Engineer: A phenylalanine in a target loop marks this site, beside an exposed strand and a helix. The target is a DUF2922 domain-containing protein from Bacillaceae.

Target sequence: MKTLTMQFLNESQKAVSLSIESPKDTLDAAAITAAMNALIASDVFTSSGGALVARKGAQIVERNVTEFTI

Starting minibinder: MRIFRDRRGRVRVRLTDADGRSVTFTITGDSPLERARNARAFFRRERRRAKTPAARARLIRRYVRIFLALQEPPPQ

Predicted structure:
């Protein structure tokens, strides 16, 4: 399972993140940057410290679990 | 639009546009308290910005398009 986390700064300079599951395998930094800029420009996400104003970072984490019965 | 908590307390938002395409994302923060505050703020802003059915539909469609550019495409 892969999860994309997009991290932003709000008007109070505090971090706020949005995460989605199953990101495209072909994403590159440019595509992620464009989506984050679109989210900022849409001015729809807000926080206790205000609207999202800047990108902080982004990461994709893949988690795989193998369970054993013992 | 649905805003809900899963069993682990993660605040999730599910958006479905008029064509039935849906995306789900998680609102996070630096701490559990900040995550709760962000979810409340997001809920209030949505209610203020999308007061008519048409405005709500336009807002949801914009969001779905942004997130679909990042996720595996839904089946046609």
């Amino acid at each position: 399972m892969k999860t994309l986390t997009m991290q932003f700064l709000n008007e109070s300079q505090k971090a706020v993140s949005l995460s989605i599951e199953s990101p495209k395998d072909t994403l590159d930094a440019a595509a992620i940057t464009a989506a984050m800029n679109a989210l900022i420009a849409s001015d729809v996400f807000t926080s206790s410290g205000g609207a999202l104003v800047a990108r902080k970072g982004a990461q994709i984490v893949e988690r795989n679990v193998t369970e054993f019965t013992i | 639009m649905r805003i809900f908590r899963d069993r682990r307390g993660r605040v999730r938002v599910r958006l479905t546009d008029a064509d039935g395409r849906s995306v789900t994302f998680t609102i996070t923060g630096d701490s559990p308290l900040e995550r709760a505050r962000n979810a409340r703020a997001f809920f209030r802003r949505e209610r203020r910005r999308a007061k008519t059915p048409a405005a709500r539909a336009r807002l949801i469609r914009r969001y779905v398009r942004i997130f679909l550019a990042l996720q595996e495409p839904p089946p046609q």

Analyst: Every structure and binding effect we discuss is a computed prediction, not a measurement.

Engineer: The first round makes the binder replacements Q71R/E72S. What happens?

Analyst: In the binder's tail, Q71 contacts target I20 and E21, while E72 contacts target S22, K24 and the like-charged D25. The predicted effect is neutral, so the starting design remains the parent, our running best. S72 removes the charge conflict, but R71 loses a hydrogen bond, so the two may cancel.

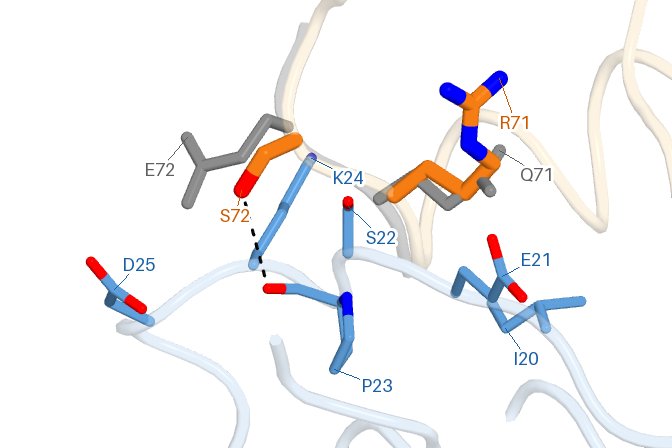
Q71R/E72S, with old side chains gray, new ones orange and target I20 through D25 blue. These views use one predicted model apiece and draw its polar contacts as dashes; the text counts only contacts that most of the models share.

Engineer: What about T28R/E72R?

Analyst: T28 pairs its backbone with target strand residue S17, and E72 lies near target D25. This is predicted to strengthen binding greatly and becomes the parent. R28 keeps the pairing, while R72 forms a salt bridge with D25. Turning repulsion into attraction plausibly helps, though either replacement could contribute.

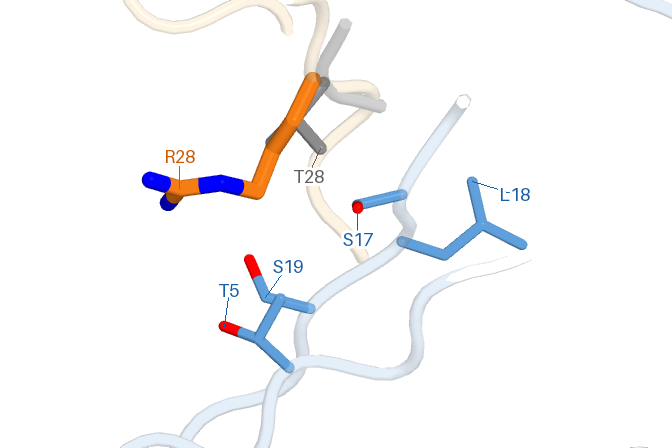
T28R beside target S17, L18 and S19.

Engineer: And Q71M?

Analyst: Q71 rests on target I20 and hydrogen-bonds to the backbone of target E21. The calculation disfavors the replacement. Methionine keeps the packing but lacks the amide, suggesting that the hydrogen bond matters.

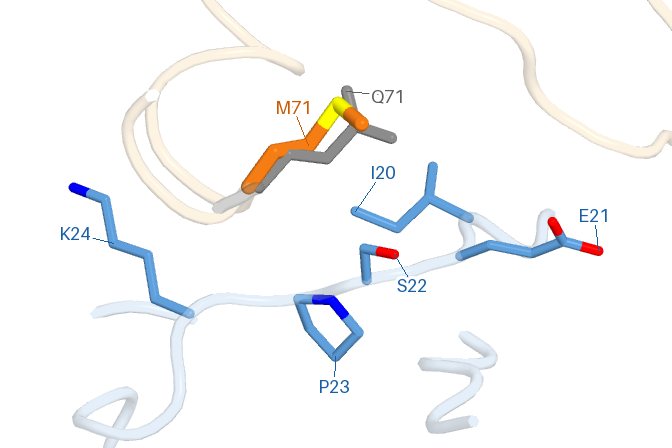
Q71M beside target I20 and E21.

Engineer: How does R28T/F42Y fare?

Analyst: R28 pairs with target S17, and F42, in the binder's first helix, touches that loop phenylalanine, target F45. The predicted effect is strongly negative. Both contacts survive, but binder R45 and R62 lose hydrogen bonds to the target backbone, perhaps reflecting a shifted fit.

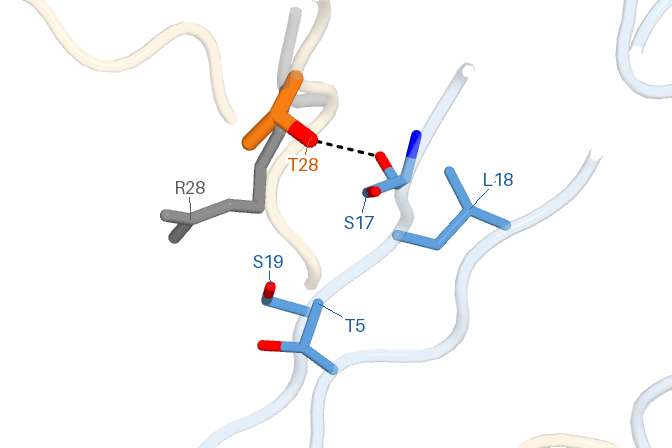
R28T beside target S17, L18 and S19.

Engineer: What does D30M/R45N/L68D do?

Analyst: Loop residue D30 grazes target A15, and second-helix L68 grazes target K24. First-helix R45 forms a salt bridge with target D43. The set is predicted to be harmful. N45 bonds to target T46 instead, M30 has no lasting contact, and D68 stays peripheral. The lost bridge is one possible cause.

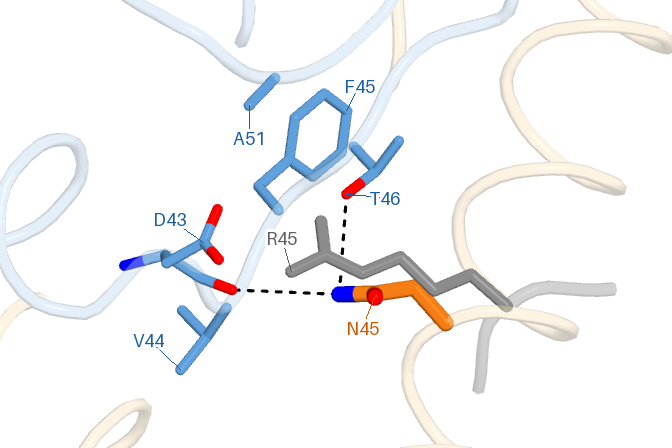
R45N beside target D43 through T46.

Engineer: And R45Y alone?

Analyst: Besides its salt bridge, R45 bonds to the backbone of target D43 and F45. Tyrosine is predicted to weaken binding. It still hydrogen-bonds to D43 but, like asparagine, is uncharged, so this parent probably benefits from a positive charge there.

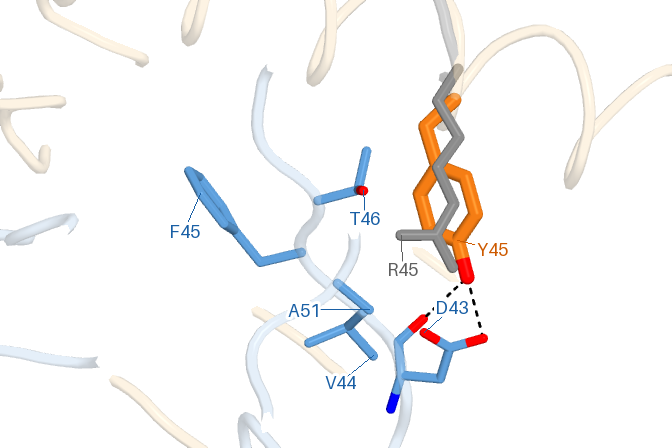
R45Y beside target D43 through T46.

Engineer: What comes of I27Y/F67I/L70G?

Analyst: Strand residue I27 touches target F45. From the second helix, F67 contacts target M6, I20 and L39, while L70 fills a hydrophobic pocket including target L4, M6, I20 and L27. The calculation strongly disfavors this set. The binder docks differently, with Y27 disengaged, I67 against target A35 and L39, and G70 hardly in contact. Lost hydrophobic burial is a likely reason.

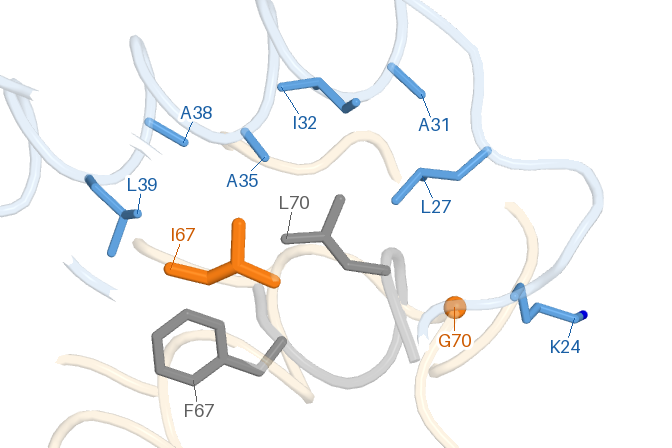
F67I and L70G near target K24, L27, A35 and L39.

Engineer: What about F42Y by itself?

Analyst: F42 lies against target F45. The predicted effect is negative. Tyrosine retains that contact, but binder R45 again loses its bond to the F45 backbone. The penalty is smaller than with R28T included, which suggests R28 is useful in this parent.

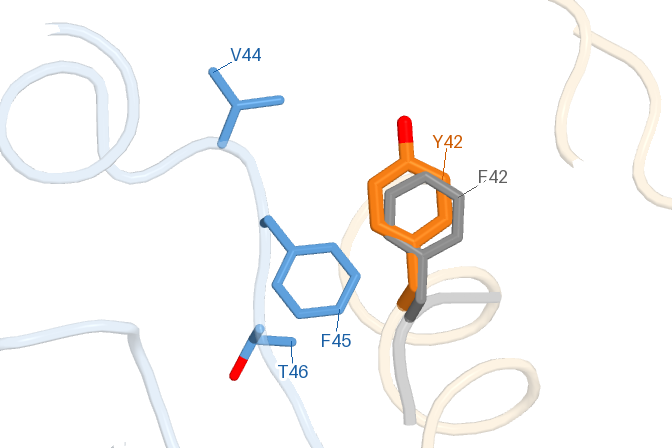
F42Y beside target V44, F45 and T46.

Engineer: And R28T/R35H/F42Y?

Analyst: R28 and F42 touch target S17 and F45 respectively, while first-helix R35 has no stable partner. The combination is predicted to be helpful and becomes the parent. H35 nestles against target V16, T46 and S47, hydrogen-bonding to the latter two. T28 keeps the strand pairing, Y42 moves to target V44, and binder D30 gains target N10 and K14. Only R35H separates this from the strongly disfavored R28T/F42Y, so histidine earns the credit in this setting, probably because its compact polar ring both packs and bonds.

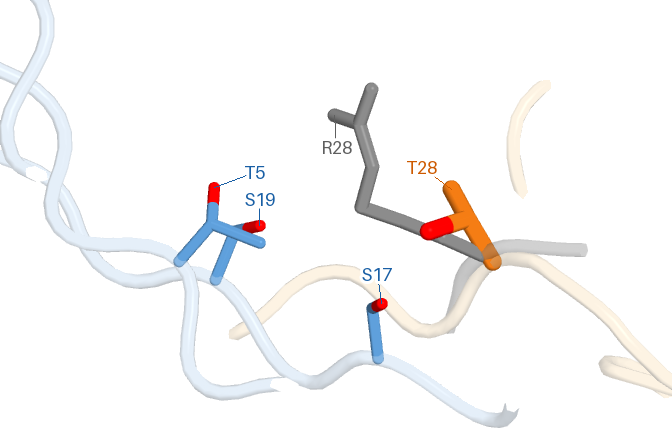
R28T beside target T5, S17 and S19.

Engineer: How about H35Y/F43R/L68F?

Analyst: H35 holds target V16, T46 and S47, first-helix F43 touches target V44, and L68 skims target K24. This is predicted to weaken binding sharply. Neither Y35 nor R43 keeps a steady contact, F68 stays marginal, and binder D30 loses its partners. Tyrosine may be too large for the histidine's niche, though its effect is not isolated.

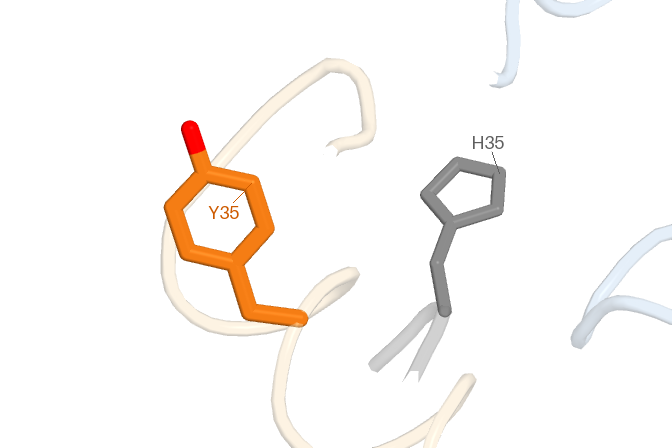
H35Y, with the old binder overlaid on the new pose and no target residue near enough to draw.

Engineer: What follows from I66L/L70G?

Analyst: Second-helix I66 lies on target helix residues A35, A38 and L39, and L70 occupies its pocket. The pair is disfavored by the calculation. Both new residues only brush the target. Glycine presumably leaves the pocket empty and may also loosen the binder's helix.

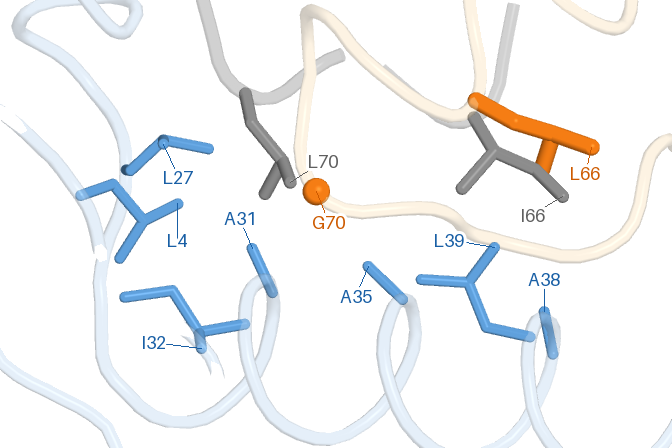
I66L/L70G near target L4, L27, A35, A38 and L39.

Engineer: And D30V/A39F?

Analyst: D30 contacts target N10, K14 and A15, while first-helix A39 scarcely reaches target V44 and F45. The pair is predicted to be harmless but no improvement, so the parent stays. F39 packs against both loop residues, while V30 loses the hydrogen bond to N10. Gain and loss may offset each other.

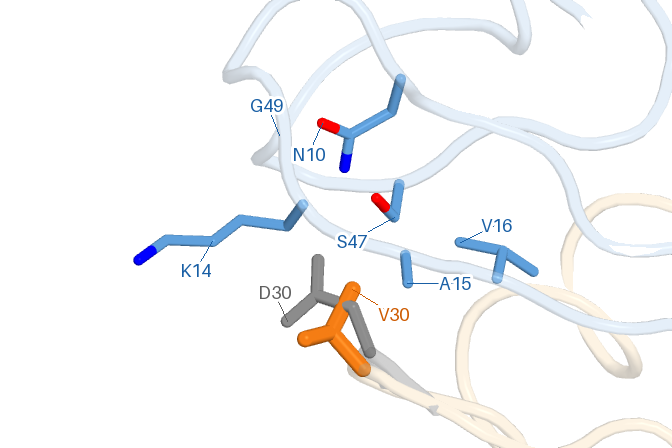
D30V beside target N10, K14 and A15.

Engineer: What does Y42Q do?

Analyst: Y42 leans on target V44. The predicted effect is negative. Glutamine makes little contact, and binder F43 also loses V44, suggesting that a ring covers this nonpolar spot better than a flexible amide.

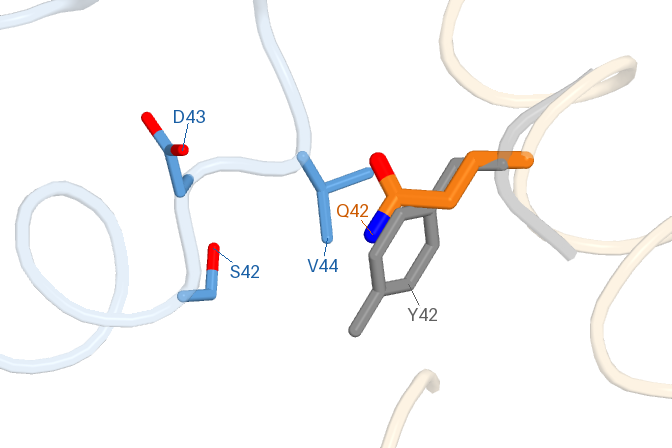
Y42Q beside target S42, D43 and V44.

Engineer: How does T24S/I66K fare?

Analyst: Strand residue T24 lightly touches target S19 and I20, and I66 sits on the target helix. The pair is predicted to be harmful. S24 remains marginal, while K66 keeps only target A38. A charge on that nonpolar surface is the likelier problem.

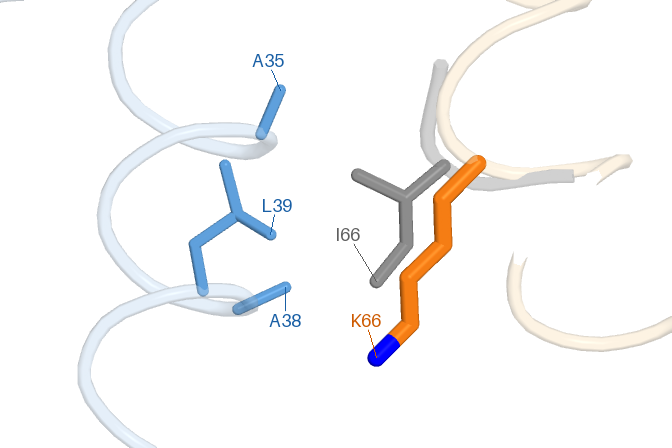
I66K beside target A35, A38 and L39.

Engineer: And A69E/L70K?

Analyst: Both old residues hydrogen-bond through their backbones to target K24, and L70 fills the pocket. The calculation disfavors the change. E69 contacts target K24 and T26, but K70 finds no stable partner, and binder I66 loses some packing. The pocket probably cannot accommodate a charge.

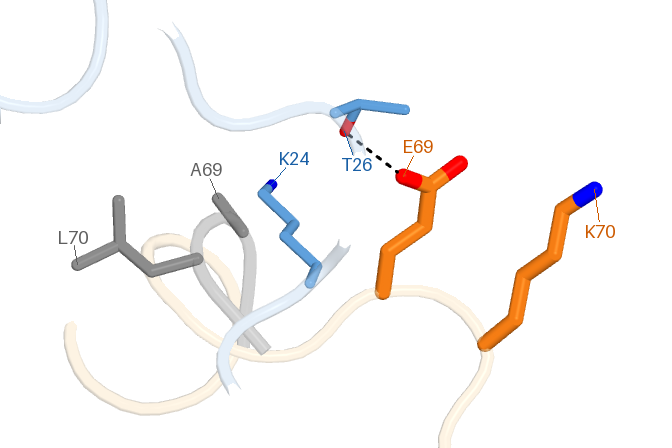
A69E/L70K near target K24 and T26, with the old binder overlaid on the new pose.

Engineer: What about A39L?

Analyst: A39 sits at the edge of contact with target V44 and F45. Leucine is predicted to strengthen binding and is kept. It packs against both, probably filling space that alanine leaves open.

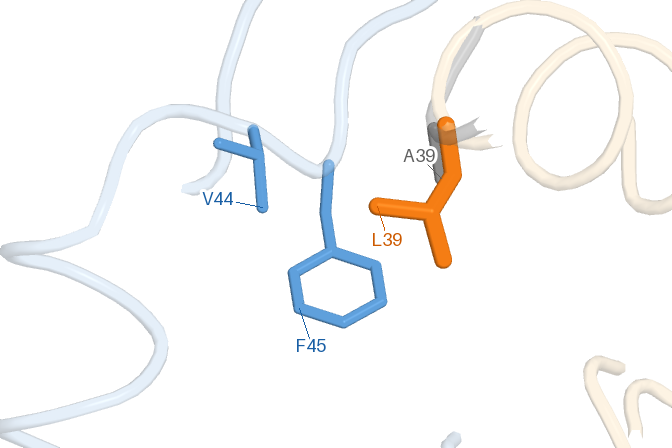
A39L beside target V44 and F45.

Engineer: Which design is best overall?

Analyst: This one, which the calculation favors far above the start. It carries R35H/A39L/F42Y/E72R, with position 28 back to threonine.

Final sequence: MRIFRDRRGRVRVRLTDADGRSVTFTITGDSPLEHARNLRAYFRRERRRAKTPAARARLIRRYVRIFLALQRPPPQ

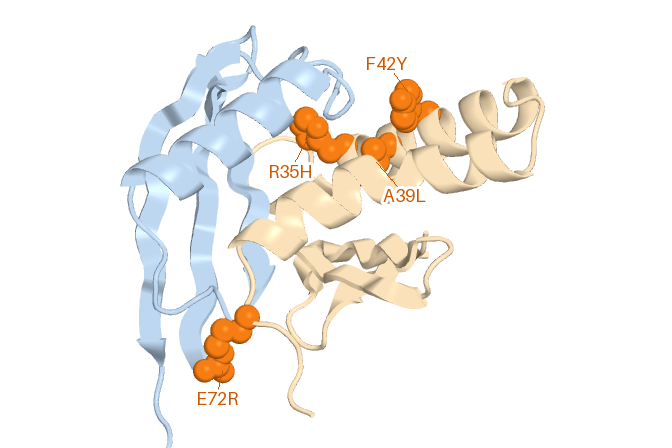
The final complex, with the target pale blue, the binder pale orange and side chains changed from the start as orange spheres.

Engineer: So what does this target want from a binder?

Analyst: The predictions favor a strand that pairs with target S17 and S19, plus hydrophobic binder residues I66, F67 and L70 over the target's helix and pocket. Along the target loop around F45, they favor histidine at binder position 35, leucine at 39 and an aromatic ring at 42. In the tail, they prefer glutamine at 71 and possibly arginine at 72. Arginine also beats the alternatives at 45 in an earlier parent, though neither arginine's salt bridge persists in the final model. Designs that put glycine or lysine at 70, put lysine at 66 or give up H35 are disfavored, although each comes with other replacements.